Researcher: How can an antibody cover a surface that mixes aromatic and aliphatic side chains with charged ones? That is the problem at this site on an archaeal DUF2283 domain-containing protein, where a binder must bury nonpolar patches on the strands while accommodating acidic loops.

The target sequence is: MDVKTKIYYDKDYDQLLISQKQENEKIKHNFMFDDFTISLTGSGKIVAIEVFSASEYLDEMGINSKTLENIQSAEIIIEPKRDFIFIGFMIHSNLITKEGQIRVPLATLPRDYIKA

The starting Fv is: VH: QVQLVQSGAEVKKPGSSVKVSCKASGGTSDNSANSWVRQAPGQGLEWMGGIIPYFDMINYAQKFQGRVTITADESTSTAYMELSSLRSEDTAVYYCARTLHVTYGTDSYYWGRGTLVTVSS VL: DIQMTQSPSTLSASVGDRVTITCRASEGIKRPPAWYQQKPGKAPKLLIYKNSNLRSGVPSRFSGSRSGTEFTLTISSLQPDDFATYYCQQRSVFGSTFGGGTKVEIK

Folding the sequences together gives this model.
């Protein structure tokens, strides 16, 4: 079953929210890292990411305000690695696809909430 | 224009629960985020939690985790906040607030008039 | 946890005065704060979001600014309608935090 990625850009607050959370899952923890909030289930599964100052932060990856204001769809991949969690995303906007990535060092997260 | 109509004042005994409702009317977006904020007499504002219907997301302030339940009924445009194991310290005015946007957080554009909950024996 | 320390808790001023209210975060915050006005018996009203952006219909005498971990709400020329309590607000990973409030009273 494909998990539908939900994405929303709030232009007034310059905030981007991306989620693969399923309806039967519940967020138990939210952790801030840099300009991100990472949302986790009780089992430690990362299901959502909120990016603050998104047009400023993502501009270095080629994702500017025009891209963010015209999002059609997105995909996100969350992969735990040895020392960090890799979060890769693709944003489809007006026939253009842009890619970004975020690395969350495991040292910045409570060990009890992260499953390797 | 959005109007948020909250349920009426309640008097509760310690150890019981209260459920406060907040109905949106006047052309609101079903995807707008809803927050609950309380204010004890003579005290400041305290964020309790919120719900983002588009993402089916609910977040609670750590202080209330385990005692508060926030829900929404899309068909009636009504949000609910239930606080259990009430104590006298829970006596406060409980506000619902909505954003113009899908996300919740620091921007509460529309506010209900508040619901006074008094906890006394 | 990020604490928001708001000062002063009470401020006496006259119509026409320049009023400055500060809110200090206990740590560096990356998210822009909001400012609210509340009159007795009424719900809070959003004035400023994203640190310095005015909500529609808010008079231009209100402004917000930032210097490091300090955030400032300024009323350039106090009007009778401005006597109220003001709150700053920030958002954190564990929820949102309001400052303790600043009551602006007539001198």
């Amino acid at each position: 079953m494909d998990v539908k990625t939900k994405i929303y850009y709030d232009k007034d607050y310059d905030q981007l929210l991306i989620s693969q959370k399923q309806e039967n899952e519940k967020i138990k923890h939210n952790f801030m890292f840099d300009d991100f909030t990472i949302s986790l289930t009780g089992s430690g599964k990362i299901v959502a990411i909120e990016v603050f100052s998104a047009s400023e932060y993502l501009d270095e990856m080629g994702i500017n305000s025009k891209t963010l204001e015209n999002i059609q769809s997105a995909e996100i991949i969350i992969e735990p690695k040895r020392d960090f969690i890799f979060i890769g995303f693709m944003i489809h906007s007006n026939l253009i696809t842009k890619e970004g990535q975020i690395r969350v060092p495991l040292a910045t997260l409570p060990r009890d909430y992260i499953k390797a | 224009q959005v109007q948020l109509v909250q349920s009426g004042a309640e008097v509760k005994k310690p150890g019981s629960s209260v459920k406060v409702s907040c109905k949106a009317s006047g052309g609101t977006s079903d995807n707008s985020a809803n927050s609950w904020v309380r204010q004890a007499p003579g005290q400041g504002l305290e964020w309790m939690g919120g719900i983002i219907p588009y993402f089916d997301m609910i977040n609670y302030a750590q202080k209330f985790q385990g005692r508060v339940t926030i829900t929404a009924d899309e068909s009636t445009s009504t949000a609910y906040m239930e606080l259990s194991s009430l104590r006298s310290e829970d006596t406060a005015v409980y506000y619902c607030a909505r954003t113009l946007h899908v996300t919740y957080g620091t921007d509460s554009y529309y506010w209900g008039r508040g619901t006074l909950v008094t906890v006394s024996s | 946890d990020i604490q928001m320390t708001q000062s002063p808790s009470t401020l006496s001023a006259s119509v026409g005065d320049r009023v400055t209210i500060t809110c200090r975060a206990s740590e560096g915050i990356k998210r822009p704060p909001a400012w609210y006005q509340q009159k007795p018996g009424k719900a809070p009203k959003l004035l400023i979001y994203k640190n310095s952006n005015l909500r529609s219909g808010v008079p231009s005498r209100f402004s917000g600014s930032r210097s490091g971990t300090e955030f400032t709400l300024t009323i350039s020329s106090l009007q009778p309608d401005d006597f109220a309590t003001y709150y700053c607000q920030q958002r954190s990973v564990f929820g949102s935090t309001f400052g303790g409030g600043t009551k602006v009273e007539i001198k």

Modeller: All structures and outcomes here are computed, not measured. Numbering is sequential along each chain. Antibody residues carry VH or VL, and all others belong to the target. Each variant is compared with the parent sequence, the best design up to that point.

Researcher: What happens with VH I52F, D56N and V102W plus VL F94N?

Modeller: They are predicted to destabilize the complex severely. In the parent, VH Asp56 forms a salt bridge and a backbone hydrogen bond with Lys21, and VH Val102 rests on Tyr8. VH Ile52 has no consistent contact, and VL Phe94 only grazes Asn30. The variant has no reliable binding geometry. Lost charge or added bulk could be responsible, but the substitutions cannot be separated.

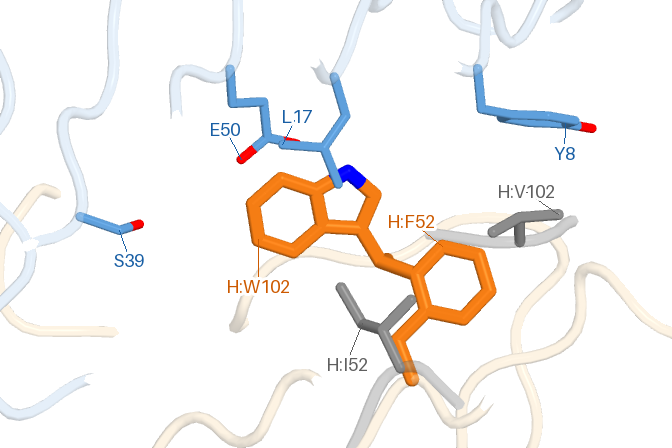
VH V102W and I52F, overlaid on the parent pose near Tyr8, Leu17, Ser39 and Glu50, with old side chains gray, new ones orange and target residues blue. These views use one predicted model apiece and draw its polar contacts as dashes; the description keeps to bonds found in a majority of the models.

Researcher: And VH F55T with VL K30Y, Y49R and V93E?

Modeller: Predicted binding is far weaker, with no dependable pose. VH Phe55, in CDR-H2, normally lies across Lys6, Ile7, Tyr8, Leu17 and Ser19, a patch that small, polar threonine probably cannot fill. But VL Lys30 is also replaced beside Asp35, and charges arrive at VL Tyr49 and VL Val93, which had little or no contact.

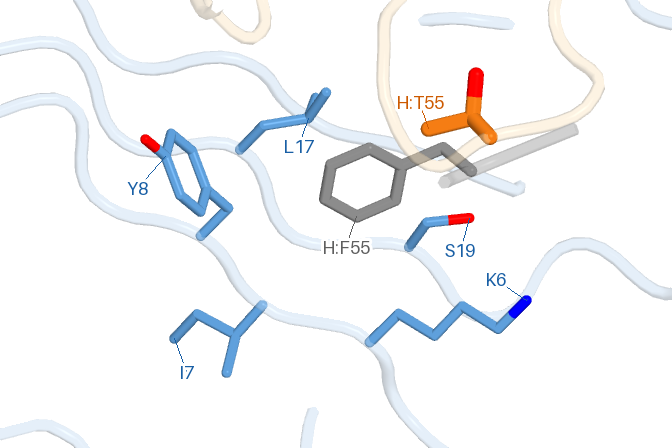
VH F55T, overlaid on the parent pose beside Lys6, Ile7, Tyr8, Leu17 and Ser19.

Researcher: What about VH D107H with VL F94Y?

Modeller: The pair is computed to be unfavorable. VH His107 keeps the aspartate's hydrogen bond to Tyr13 and also presses against that ring. VL Tyr94 lies against Asn30 and Thr37, where phenylalanine hardly reached Asn30. These added contacts do not explain the decline.

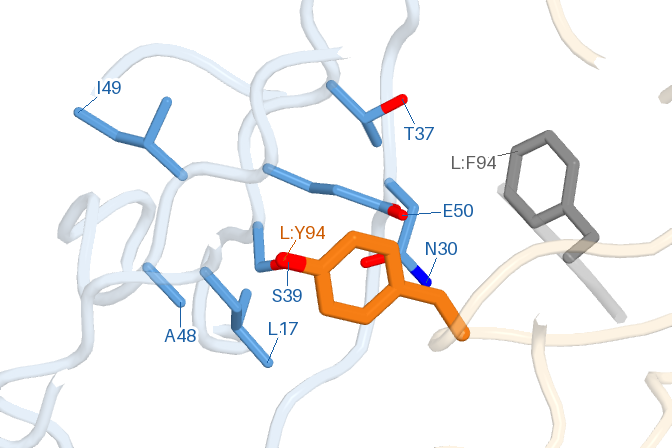
VL F94Y near Asn30, Thr37, Ser39 and Glu50, with the parent overlaid on the variant's pose.

Researcher: How do VH F55L and VL Y49F fare?

Modeller: Predicted binding is sharply reduced, and the antibody cannot be placed reliably. Framework residue VL Tyr49 only brushes Tyr13, so I suspect the other substitution. Leucine is hydrophobic but lacks the flat face that VH Phe55 presents to the strands.

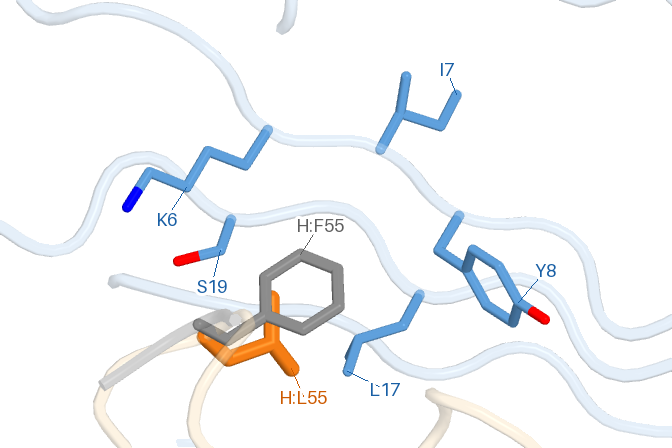
VH F55L, overlaid on the parent pose beside Lys6, Ile7, Tyr8, Leu17 and Ser19.

Researcher: What do VH I52T and V102I do?

Modeller: They are computed to be highly unfavorable, leaving the pose uncertain. Isoleucine may fit poorly where VH Val102 meets Tyr8, or VH Ile52 may support its loop without steadily touching the target. The contacts cannot decide this.

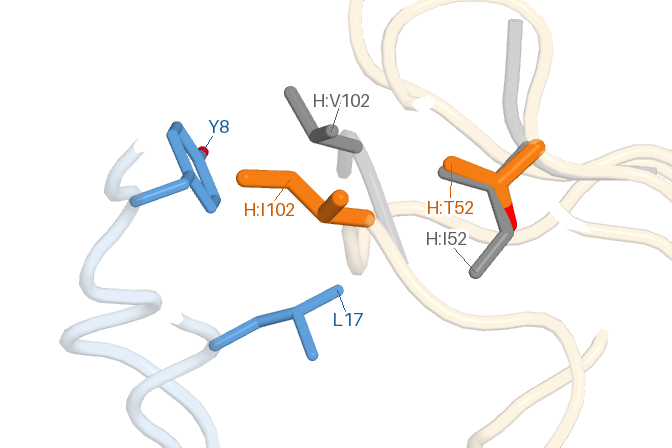
VH V102I and I52T, overlaid on the parent pose near Tyr8 and Leu17.

Researcher: And VH F55H with VL R91L?

Modeller: This variant is predicted to destabilize the complex greatly, and no trustworthy pose emerges. Histidine is a smaller, more polar ring than VH Phe55 and may suit the patch around Leu17 poorly. VL Arg91 has no regular target contact in this parent, though its removal could still matter.

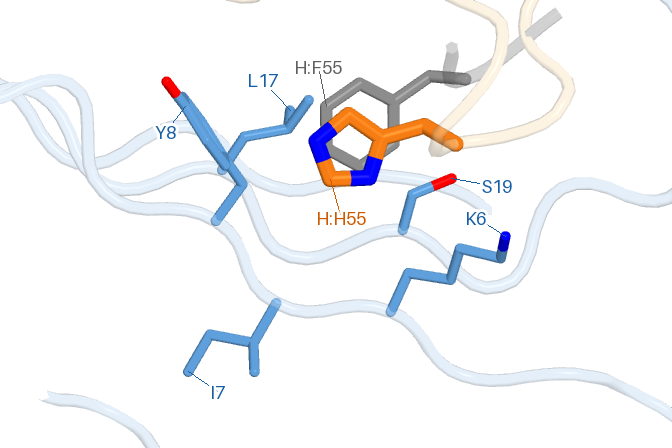
VH F55H beside Lys6, Ile7, Tyr8, Leu17 and Ser19.

Researcher: What does VH H101R do alone?

Modeller: Predicted binding is essentially unchanged. VH His101, in CDR-H3, hydrogen-bonds to Asp10 and lies against Asp10 and Asp12. Arginine forms salt bridges with both and reaches Tyr13. The cost of stripping water from these charges may offset their attraction. The parent sequence stays.

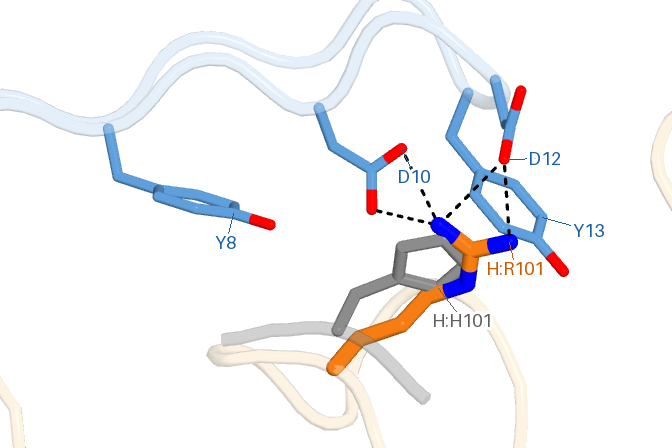
VH H101R among Tyr8, Asp10, Asp12 and Tyr13.

Researcher: And VH V102M?

Modeller: It is predicted to stabilize the complex, and it enters the parent sequence. Both side chains contact Tyr8, so the difference is probably fit. Methionine is flexible and unbranched, and its sulfur interacts well with aromatic rings. Isoleucine and tryptophan may adapt less easily here, although both came with other substitutions.

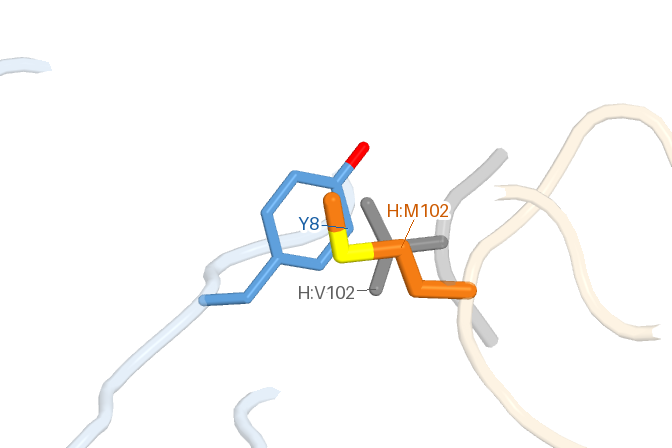
VH V102M beside Tyr8.

Researcher: What follows from VL K30V and K50M?

Modeller: Predicted binding stays about level, so neither is kept. In the current parent, VL Lys30 bonds to Asp35 and the Asp34 backbone and touches Phe52, and valine loses all of that. VL Met50 gives up the lysine's contacts with Asp12, retains Tyr13 and gains Phe52. Elsewhere, VL Ile29 meets Met32 while VH Thr106 leaves Tyr13. New nonpolar contacts may balance the lost polar ones.

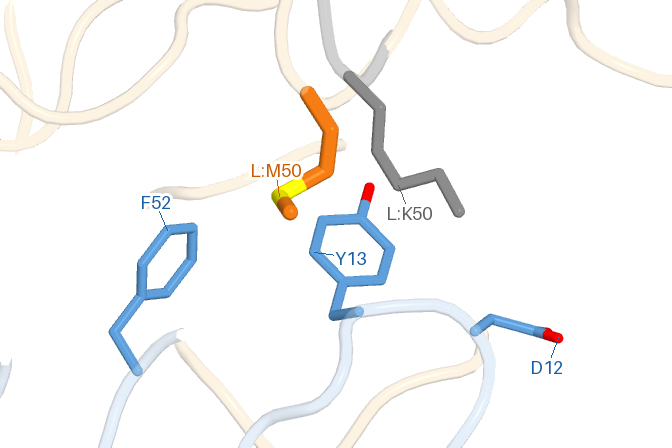
VL K50M near Asp12, Tyr13 and Phe52.

Researcher: What about VH H101W?

Modeller: Predicted binding is much weaker, with no reliable placement. Histidine sits against Asp10, Asp12 and Tyr13, hydrogen-bonding to Asp10. Since long, flexible arginine is tolerated, tryptophan is probably too rigidly bulky and nonpolar for this acidic spot.

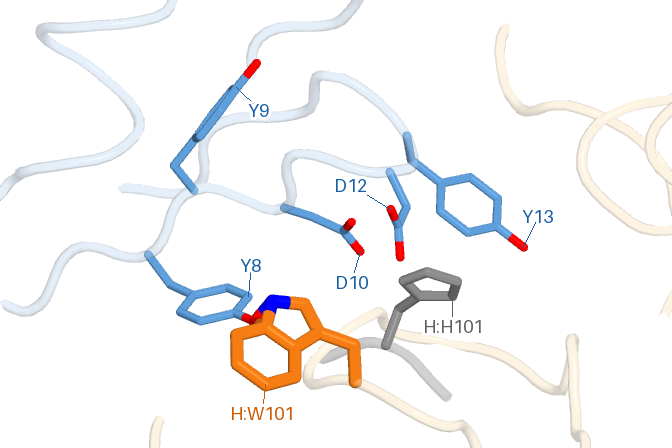
VH H101W among Tyr8, Asp10, Asp12 and Tyr13.

Researcher: How do VL R31F and F94N behave?

Modeller: Predicted binding is improved, and both join the parent sequence. In CDR-L1, VL Arg31 paired with Glu50 and touched Phe52. Phenylalanine gives up that salt bridge and settles against Met32 and Phe52, natural partners for a nonpolar ring. In CDR-L3, VL Asn94 turns a glancing contact with Asn30 into a hydrogen bond.

The VL Val93 backbone also bonds to Asn30, and VH Asn31 meets Tyr8, while VH Thr106 leaves Tyr13 and VL Lys30 leaves Phe52. The credit belongs to the pair. VL F94N also appeared in the opening variant, whose other substitutions presumably caused its collapse.

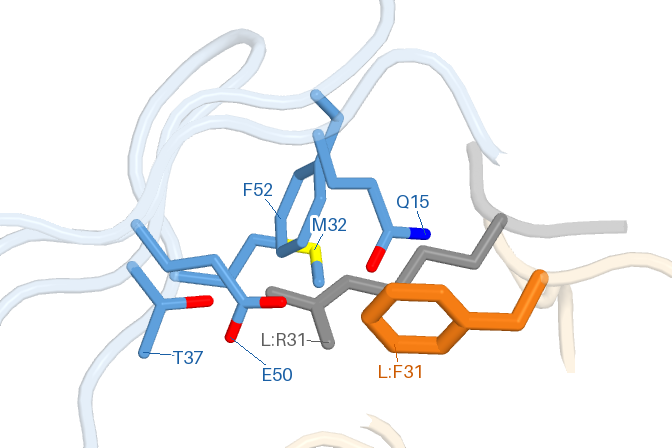
VL R31F near Gln15, Met32, Thr37, Glu50 and Phe52.

Researcher: And VH T103L with VL S92N?

Modeller: Their computed effect is roughly neutral, and the parent stands. VH Thr103 skims Gln15, whereas leucine rests on Gln15 and Tyr13. VL position 92 stays out of steady contact either way. The extra packing brings no evident gain in this pairing.

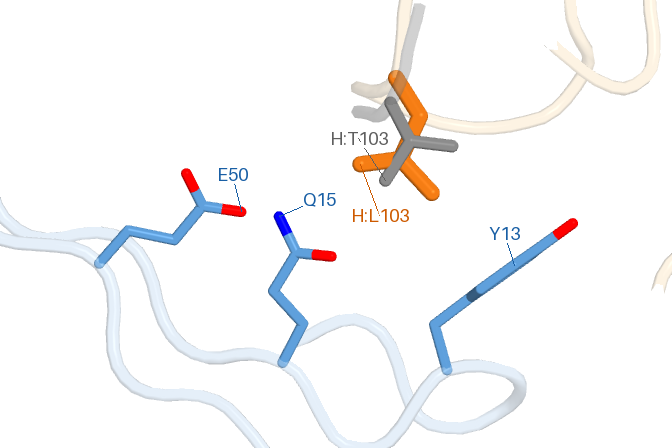
VH T103L near Tyr13, Gln15 and Glu50.

Researcher: What comes of VH Y54L, N59D and H101F with VL F31M?

Modeller: The set is computed to be strongly unfavorable, without a credible pose. It replaces VH Tyr54 against Lys6 and VL Phe31 against Met32 and Phe52, and adds a charge where VH Asn59 grazes Asn30. Phenylalanine also cannot reproduce the hydrogen bond from VH His101 to Asp10. That fits the tryptophan result, but any of these substitutions could contribute.

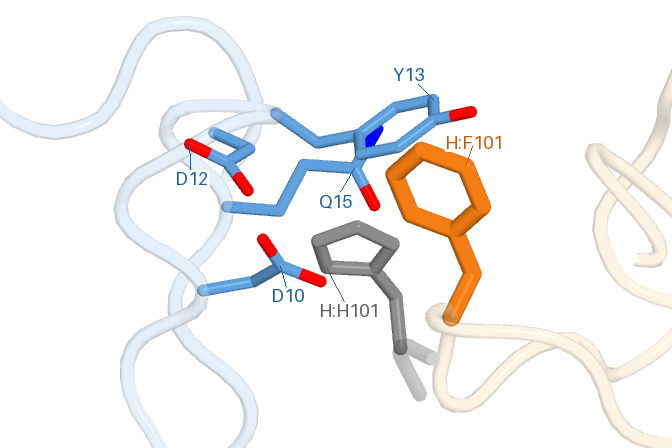
VH H101F, overlaid on the parent pose near Asp10, Asp12, Tyr13 and Gln15.

Researcher: What does VH H101R do in the current parent?

Modeller: It makes little difference to predicted binding, so histidine remains. Arginine again replaces the hydrogen bond to Asp10 with salt bridges to Asp10 and Asp12. Meanwhile, hydrogen bonds from VH Asp107 to Tyr13 and from VL Val93 to Asn30 disappear, as does the VH Asn31 contact with Tyr8. These losses may cancel any gain.

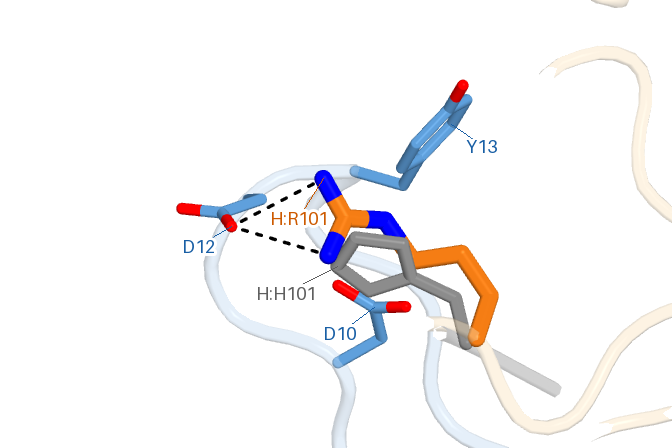
VH H101R beside Asp10, Asp12 and Tyr13.

Researcher: And VH F55W with VL R91N?

Modeller: Predicted binding falls steeply. VH Trp55 keeps Leu17 and Ser19 but loses Lys6, Ile7 and Tyr8, and neighboring VH Tyr54 loses its backbone hydrogen bond to Lys6. The larger ring may displace the loop. VL Arg91 pairs with Glu50 in this parent, and asparagine abandons that salt bridge, so either substitution could be costly. VH Asn31 and VH Asp107 also lose packing, while VH Thr103 gains a bond to Gln15 and VH Thr106 meets Tyr13.

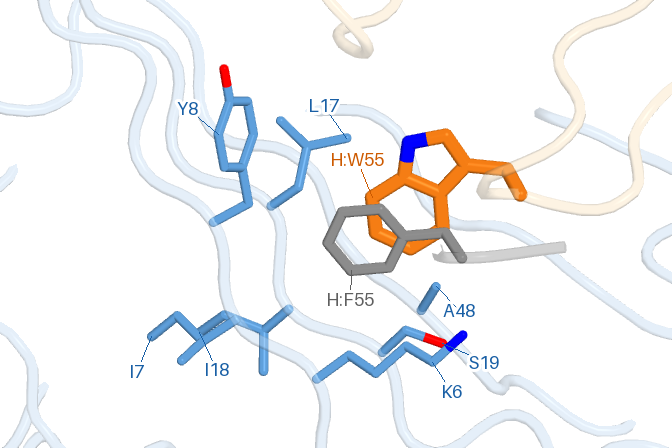
VH F55W near Lys6, Ile7, Tyr8, Leu17 and Ser19.

Researcher: What about VH I58T, N59Y and T103L with VL I29T?

Modeller: Predicted binding is stronger, and this becomes the parent sequence. VH Leu103 rests on Gln15, which threonine only skimmed. VH Tyr59, like the asparagine, just brushes Asn30, and VH position 58 and VL position 29 lack steady contacts before and after. The VH Asn31 contact with Tyr8 and the VL Val93 bond to Asn30 are lost. The contacts hardly explain the gain, and VH T103L was part of a neutral variant earlier, so it cannot take sole credit.

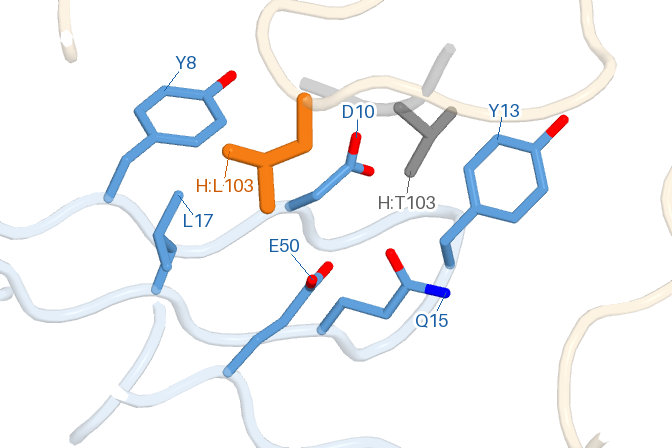
VH T103L near Tyr8, Tyr13, Gln15, Leu17 and Glu50.

Researcher: Which design is best overall?

Modeller: This last one, carrying VH I58T, N59Y, V102M and T103L with VL I29T, R31F and F94N. Its predicted binding is far stronger than that of the starting Fv, and its interface is modelled with confidence.

Its sequence is: VH: QVQLVQSGAEVKKPGSSVKVSCKASGGTSDNSANSWVRQAPGQGLEWMGGIIPYFDMTYYAQKFQGRVTITADESTSTAYMELSSLRSEDTAVYYCARTLHMLYGTDSYYWGRGTLVTVSS VL: DIQMTQSPSTLSASVGDRVTITCRASEGTKFPPAWYQQKPGKAPKLLIYKNSNLRSGVPSRFSGSRSGTEFTLTISSLQPDDFATYYCQQRSVNGSTFGGGTKVEIK

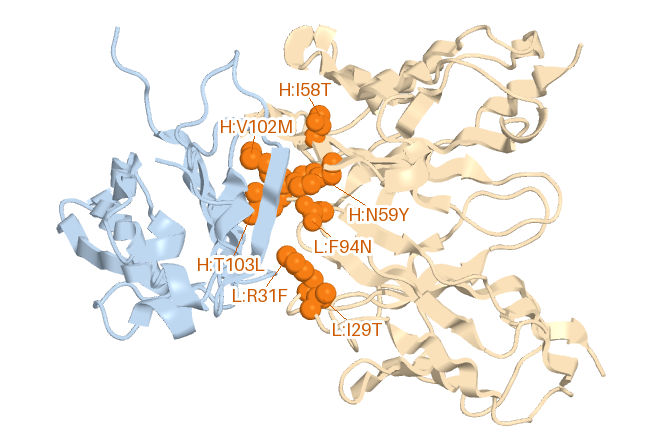
The final complex, with the target pale blue, the antibody pale orange and side chains that differ from the start as orange spheres.

Researcher: So what does this target want from a binder?

Modeller: The predictions favor keeping the CDR-H2 contacts: VH Phe55 across the strand patch, VH Tyr54 on Lys6, VH Asp56 paired with Lys21, and VH Met57 on Leu17 and Ile27. In CDR-H3, they favor flexible methionine at VH 102 against Tyr8 and histidine or arginine at VH 101 beside Asp10 and Asp12, with leucine at VH 103 fitting against Gln15.

On VL, they favor Phe31 against the target's Phe52 together with Asn94 hydrogen-bonding to its Asn30. VL Arg91 pairs with Glu50, while VL Lys30 and VL Lys50 meet the acidic loops, although those lysines can be replaced together at little predicted cost.

The predictions argue against large, nonpolar rings at VH 101. They also caution against replacing VH Phe55, since every variant that does so has far weaker predicted binding, though always alongside other substitutions. Extra salt bridges or packing do not guarantee a gain, so each side chain should suit both the shape and the polarity of its patch.